Nanobody variants against a Bacteriovorax methyltransferase

A loop proline, with aromatic and positively charged binder side chains gathered around it, marked the modelled binding site on methylated-DNA--protein-cysteine methyltransferase from an unclassified Bacteriovorax. The binder was a 122-residue nanobody (VHH). All structures and outcomes here were computed, and none was measured.

Target sequence, possibly one domain of the protein: MQLTFKSEFGMIKISGCERYIRSVEIVKEDNNIDEKNLPEHFFKAQTQLREFFSGARKEFDLPLKPEGTEFQLAVWNEMLKIPYGETVSYGEIGQRIQRPKAYQAIGSACGKNPIPFIIPCHRVVAANGIGGFSLGLQSKKNLLNLESCSN

Starting nanobody: QVQLAESGGGLVQAGGSLRLSCAASGRTSSLLSVGWFRQAPGKERDFVAGIRIGFGKTYYADSVKGRFTITRDNYKNTLYLQMDSLKPEDTAVYYCKGFRYNPRLKVYENVWGQGTLVTVSS

Modelled complex:
């Protein structure tokens, strides 16, 4: 099941199952749009993402099922705890999951986040700068600026 | 599972104060954040205030900033909403919400209370 919509970050594709959102992706174009009979949480996700991009929403109210390894799930769980308008370092994530020197593995897990925006990988930064972001550094800067101005 | 129970709603005159409580029970260590939402008659459920557990950072909707204060008693697992300088537009059913990780199903989900009515008369 999937739902697509246009945003300032590009064409957003929301994917999931009957009960959960599983992924959010940026796609170039998607002409396989089948919007009929989707579960309500797809339309809620679209609405909440639009509100988040506008700065009106600080928390998401969506059922999520991100799939990954136990290590990836541990990293994504700590990312979900990072408040709107705040950041943590890769090293701090490492401390919280009891893997204090796993910087590269944590960075890889952040980059494999299946539900960007909602699982806030943009809030994880390097000790000496902004760090990486799977949607590009300008998008990360835009998101961080949005959150600091709205907070 | 986590269960949420609100209390403290009622009728109050404009300019008055009211304190809502939300008792959390069950696997409360699975909560990532807790907060308050409200639903006025004929409207969508709107965010009021929230707390990130662990970080302790509080958030408020612009419409209640400076009038409402959210706090949490970690020992009692109880969330409070102190509402001061109440206005007729604050009339709504107030819901307690938690966001949790369910490790058995490996999913993230919201948990809602049943709601408590606040009526502000002019």
């Amino acid at each position: 099941m999937q739902l697509t919509f246009k945003s300032e970050f590009g064409m957003i594709k929301i994917s999931g199952c009957e009960r959960y959102i599983r992924s959010v992706e940026i796609v170039k174009e998607d002409n396989n749009i089948d919007e009929k009979n989707l579960p309500e949480h797809f339309f809620k996700a679209q609405t909440q993402l639009r509100e988040f991009f506008s700065g009106a929403r600080k928390e998401f109210d969506l059922p999520l099922k991100p799939e990954g390894t136990e290590f990836q799930l541990a990293v994504w769980n700590e990312m979900l705890k990072i408040p709107y308008g705040e950041t943590v370092s890769y090293g701090e994530i490492g401390q919280r999951i009891q893997r204090p020197k796993a910087y590269q593995a944590i960075g890889s897990a952040c980059g494999k986040n299946p539900i960007p925006f909602i699982i806030p990988c943009h809030r994880v930064v390097a000790a000496n700068g902004i760090g990486g972001f799977s949607l590009g550094l300008q998008s990360k800067k835009n998101l961080l600026n949005l959150e600091s101005c709205s907070n | 599972q986590v269960q949420l129970a609100e209390s403290g709603g009622g009728l109050v005159q404009a300019g008055g104060s009211l304190r809502l409580s939300c008792a959390a029970s069950g696997r409360t260590s699975s909560l990532l954040s807790v907060g308050w939402f409200r639903q006025a008659p004929g409207k969508e459920r709107d965010f009021v205030a929230g707390i990130r557990i662990g970080f302790g950072k509080t958030y408020y909707a612009d419409s209640v900033k400076g009038r409402f204060t959210i706090t949490r008693d970690n020992y009692k697992n109880t969330l409070y909403l102190q509402m001061d300088s109440l206005k007729p537009e604050d009339t709504a059913v107030y819901y307690c919400k938690g966001f949790r990780y369910n490790p058995r199903l490996k999913v993230y989900e919201n948990v809602w209370g049943q709601g408590t009515l606040v009526t502000v008369s002019s």

Numbering is sequential along each chain and follows no antibody scheme. The proline, target P83, lay against CDR2 residues R52, F55, K57 and Y59, while CDR3 ran along the target loop from D61 to P66 and reached the helix bearing N77 and L80. Each variant was made by swapping nanobody residues in the reference, the best design so far, and was compared with it.

The first variant was S33G/V107P/Y108T. S33 had grazed target E59, V107 had rested on target Y20 and K65, and Y108 had lain among target L64, P66, N77 and L80, hydrogen bonding to N77 and pairing backbones with L64. Predicted affinity was far lower, and no reliable pose emerged. Losing the ring and putting proline beside the backbone pairing were both plausible causes, but the swaps were not separated.

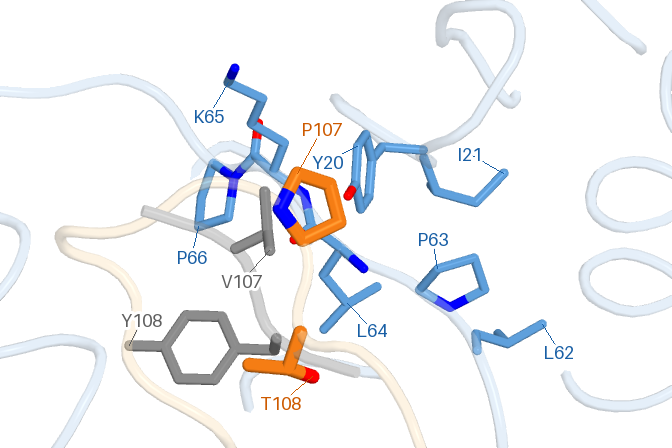
Y108T and V107P on the reference pose near target Y20, L64, K65 and P66, with old side chains gray, new ones orange and target residues blue. These views use one predicted model apiece and draw its polar contacts as dashes; the text goes by what most predictions agree on, which may be fewer bonds.

Y101T replaced a CDR3 tyrosine that only brushed target N77. Predicted affinity was about the same, so the swap was not kept. Threonine brushed N77 too, while binder K106 gained contact with target L73 and binder E109 a hydrogen bond to target Y20. The ring apparently contributed little.

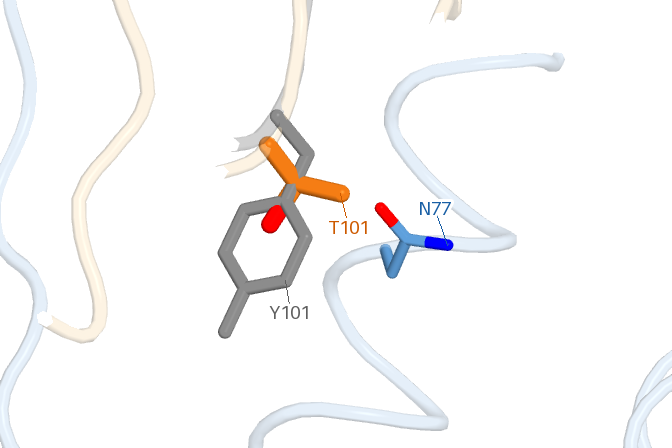
Y101T beside target N77.

F55I changed the CDR2 ring that had spread over target K81, I82, P83, V88 and R96. It was predicted to destabilize the complex greatly. The nanobody could no longer be placed with confidence, suggesting that a shorter, branched side chain could not cover this patch as a flat ring did.

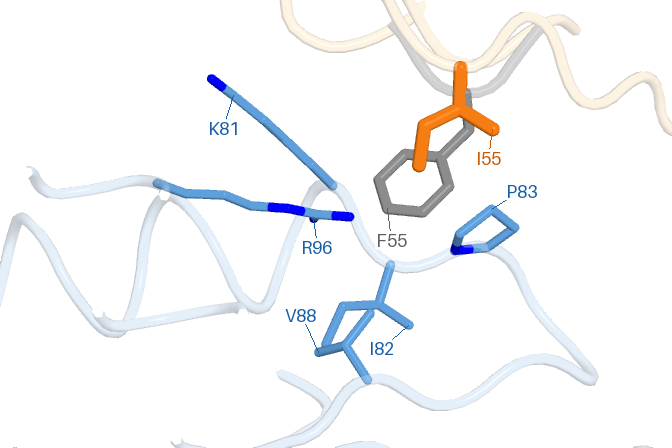
F55I with target K81, I82, P83, V88 and R96.

L32M/R52Y/F99I altered every CDR. L32 had leaned on target K81, and F99 had skimmed target L62, L64 and L80. R52 had formed a salt bridge with target E59, hydrogen bonded to the L80 backbone and lain against P83. Together the swaps were expected to hurt badly, and they left no dependable pose. Loss of the arginine's polar contacts was a likely cause, though the other swaps may have contributed.

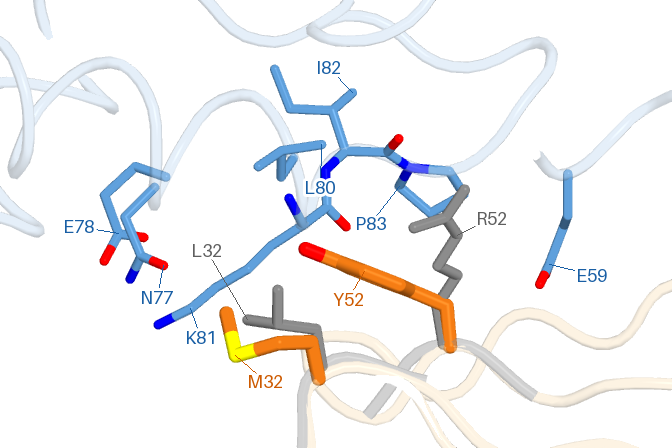
R52Y and L32M on the reference pose near target E59, L80, K81 and P83.

K57W replaced a CDR2 lysine that had lain along target P83 and formed a salt bridge with target E86. Predicted affinity was much lower, with no trustworthy placement of the nanobody. Tryptophan could not supply the charge, and its bulk may have crowded the loop.

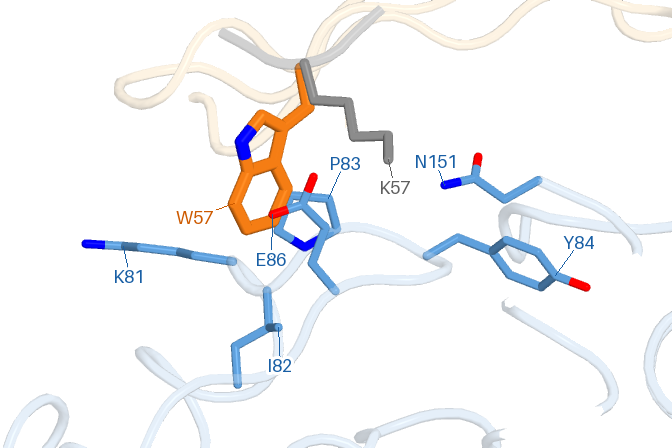
K57W on the reference pose near target P83, Y84, E86 and N151.

S33Y/F99N/V107T changed two residues in faint contact, S33 near target E59 and F99 near the target leucines, along with the valine on target Y20 and K65. This variant was predicted to destabilize the complex severely, and its pose was uncertain. Polar groups at formerly nonpolar positions, or added bulk at 33, might have disturbed the binding loops.

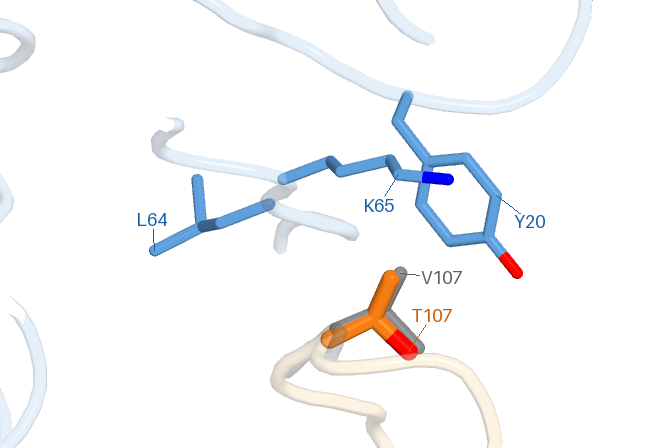
V107T on the reference pose near target Y20, L64 and K65.

N110D changed the CDR3 asparagine that had hydrogen bonded to target D61. The swap was expected to hurt greatly, and no convincing pose remained. Aspartate has nearly the same shape, so the likely trouble was chemical: a hydrogen bond donor had become a negative charge facing another negative charge.

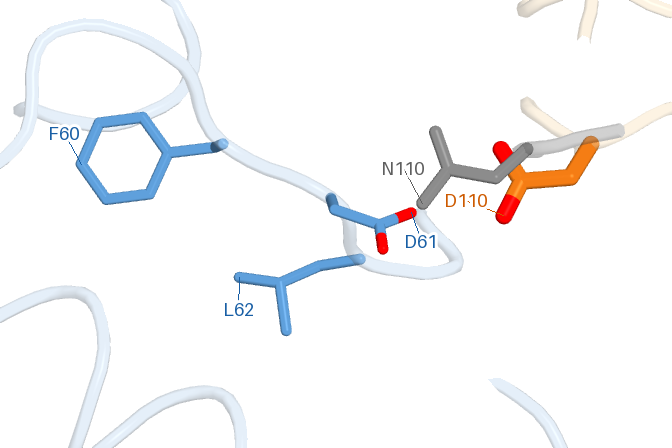
N110D with target F60, D61 and L62.

Y59F removed the hydroxyl from a CDR2 tyrosine that had touched target P83 and Y84 and hydrogen bonded to the Y84 backbone. Predicted affinity hardly moved, and the reference stayed. Phenylalanine kept the ring contacts without the bond, and binder K97 gained a salt bridge with target D61. The hydroxyl seemed dispensable.

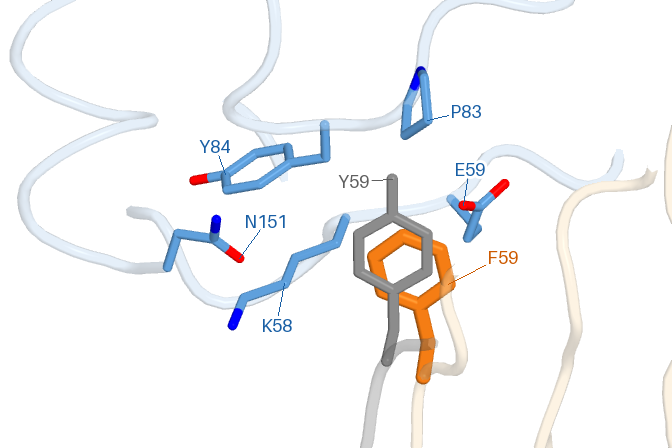
Y59F with target K58, E59, P83 and Y84.

Y59R exchanged the same tyrosine, on target P83 and Y84, for a flexible positive side chain. It was expected neither to help nor to hurt, and was not kept. Arginine lay against target K58 and E59 instead, forming a salt bridge with E59 that repulsion from K58 may have offset.

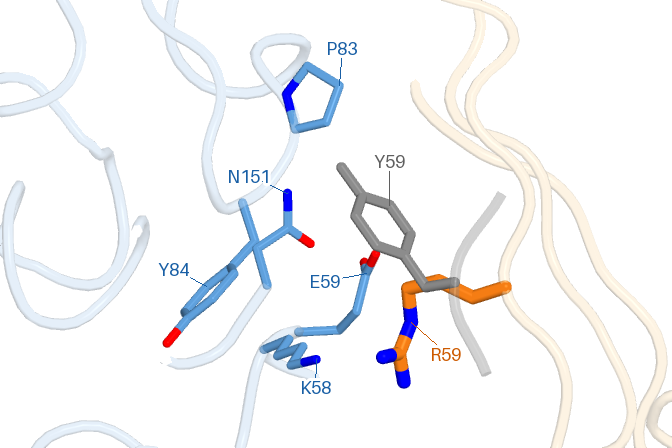
Y59R with target K58, E59, P83 and Y84.

Y108W enlarged the CDR3 ring set among target L64, P66, N77 and L80. Predicted affinity was far higher, and this variant became the reference. Tryptophan preserved the backbone pairing with L64 and the hydrogen bond to N77, and also reached target L73. Elsewhere, binder K57 gained a hydrogen bond to target N151. The indole probably filled the largely hydrophobic space between loop and helix more fully while still offering a donor.

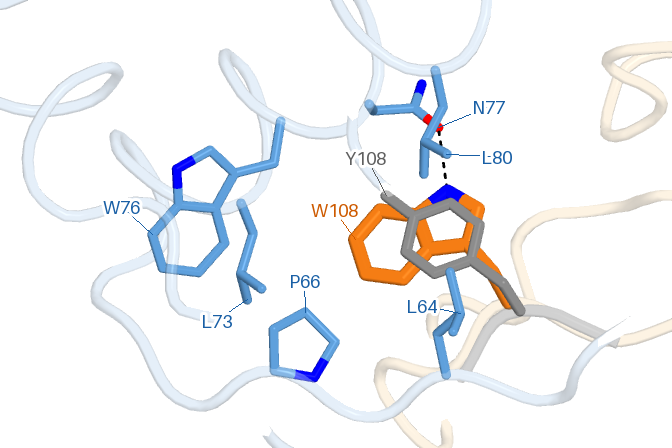
Y108W among target L64, P66, L73, W76, N77 and L80.

E109D, made with W108 in place, shortened a CDR3 side chain that had only grazed target Y20. It was predicted to stabilize the complex greatly and was carried into the reference. Aspartate made only faint contact with target Y20 and P63, and binder W108 lost its packing against target L64. These contacts did not explain the gain, although an effect on the shape of CDR3 was possible.

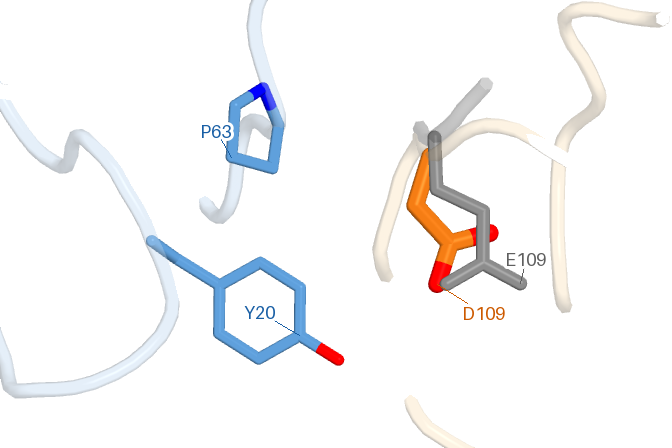
E109D near target Y20 and P63.

L105T/D109E/N110T restored glutamate at 109 alongside two other CDR3 swaps. L105 had brushed target Y20 and K65, D109 had brushed target Y20 and P63, and N110 had hydrogen bonded to target D61. Predicted affinity was far lower. T110 kept that bond and T105 still grazed K65, but E109 had no steady contact. Binder W108 regained packing on target L64, while binder Y59 lost a hydrogen bond it had by then formed with target E59. Undoing E109D was the likeliest cause, given that swap's effect alone, but the threonines could not be excluded.

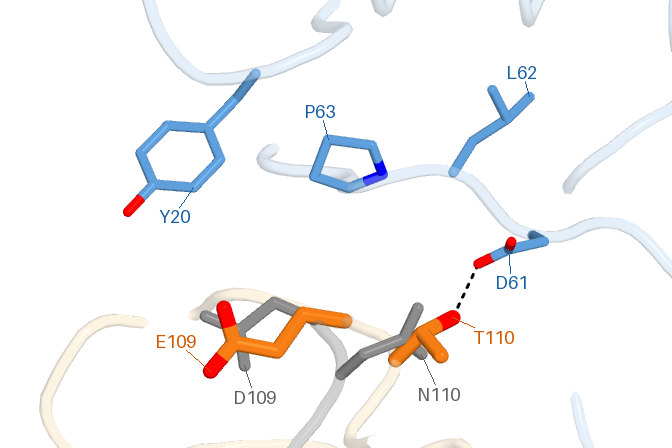
N110T and D109E with target Y20, D61, L62 and P63.

L32Y/L105F/V107Y put rings in place of three aliphatic side chains. In the reference, L32 lay on target L80 and K81, and V107 on target Y20 and K65, which L105 also skimmed. The combination was expected to hurt severely. Y32 added a hydrogen bond to target N77, the F105 backbone bonded to target K65, and Y107 kept the valine's partners. Binder N110 shifted its hydrogen bond to the backbone of target D61. The added contacts did not account for the loss, which may have reflected crowding.

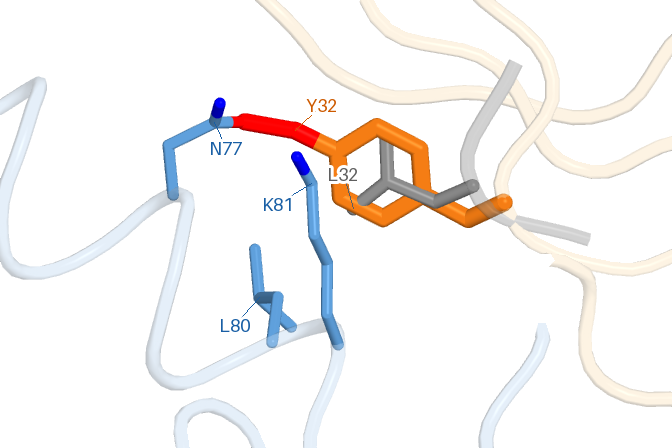
L32Y with target N77, L80 and K81.

F55L put leucine in place of the ring covering target K81, I82, P83, V88 and R96. Predicted affinity was lower, so the reference remained Y108W/E109D. Leucine held on to P83 alone. Together with F55I, this suggested that the patch needed an aromatic ring's breadth as well as hydrophobicity.

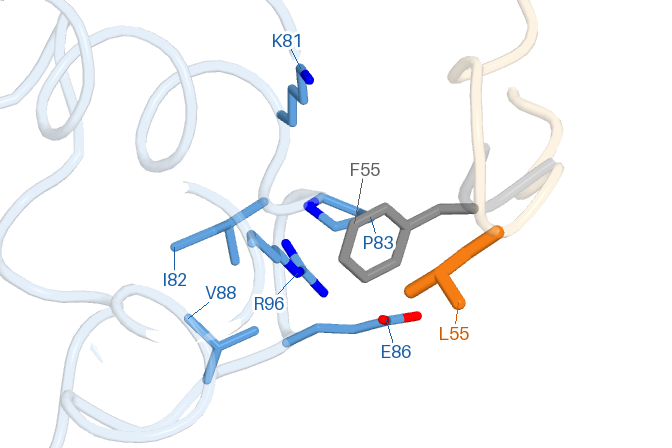
F55L with target K81, I82, P83, V88 and R96.

F55Y/Y59W/Y101F traded aromatic residues for other aromatics. F55 had covered the patch around target P83, and Y101 had grazed target L73 and N77. Y59, in this reference, had rested on target K58 and E59, hydrogen bonding to E59 and the Y84 backbone. The variant was predicted to stabilize the complex and became the reference. Y55 stayed on target K81, I82 and P83 and hydrogen bonded to R96, W59 lay against target E59, and F101 remained peripheral. Binder R52 gained a bond to the target K81 backbone. The new hydrogen bonds may have helped, but no single swap could be credited.

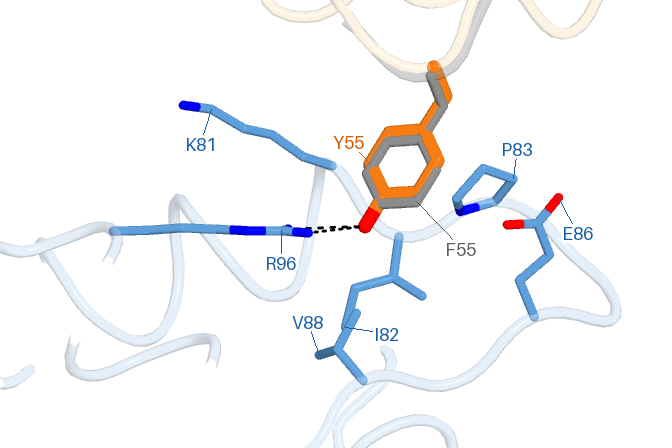
F55Y with target K81, I82, P83, V88 and R96.

R52E reversed the charge of the arginine that had paired with target E59, bonded to the target L80 and K81 backbones and lain on P83, close to the like charge of target R123. Predicted affinity was far lower, and no reliable pose was found. Glutamate could not donate those hydrogen bonds and probably repelled E59, outweighing any attraction to R123.

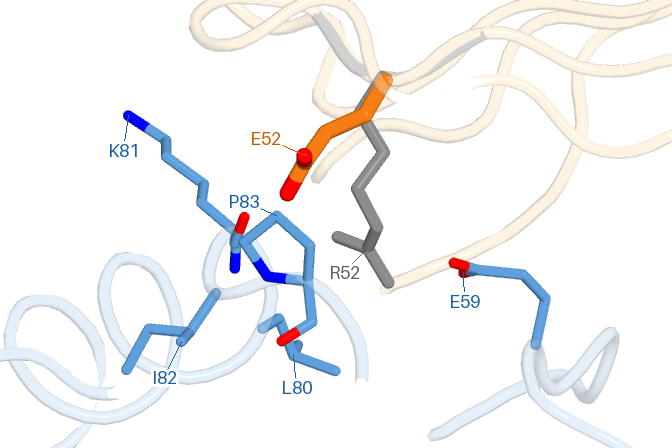
R52E on the reference pose near target E59, L80, K81 and P83.

The best design overall carried F55Y/Y59W/Y101F/Y108W/E109D. Its predicted affinity was far higher than that of the starting nanobody, and its interface was modelled with confidence.

Final nanobody: QVQLAESGGGLVQAGGSLRLSCAASGRTSSLLSVGWFRQAPGKERDFVAGIRIGYGKTWYADSVKGRFTITRDNYKNTLYLQMDSLKPEDTAVYYCKGFRFNPRLKVWDNVWGQGTLVTVSS

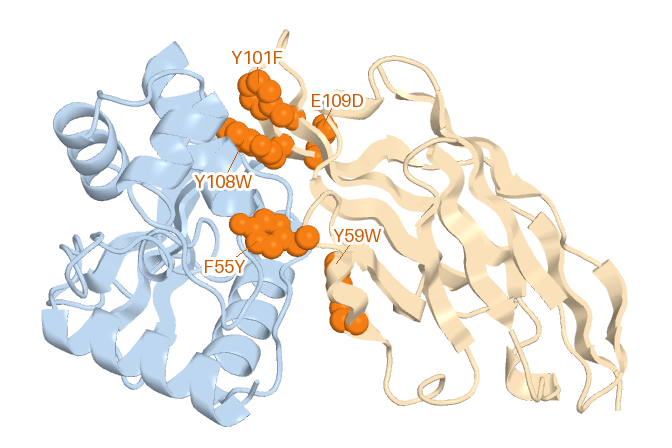
The final complex, with the target pale blue, the nanobody pale orange and side chains that differ from the start as orange spheres.

The predictions favored a binder that held this target with both CDR3 and CDR2. In CDR3, they preferred tryptophan at 108, a large ring with a donor, lying against target P66, L73 and L80 and bonding to N77. They also preferred aspartate to glutamate at 109, for reasons the contacts left open, and a neutral donor such as asparagine at 110, facing target D61. In CDR2, they favored arginine at 52 for target E59 and the nearby backbone, lysine at 57 for target E86, and an aromatic ring at 55 over target K81 to P83. Binder positions 59 and 101 tolerated quite different side chains.

The predictions argued against acidic residues at binder positions 52 and 110, branched aliphatic residues at 55 and tryptophan at 57. Every variant that changed binder L32, S33, F99, L105 or V107 also had far lower predicted affinity, but those swaps came only in combinations, so their individual effects remained unknown.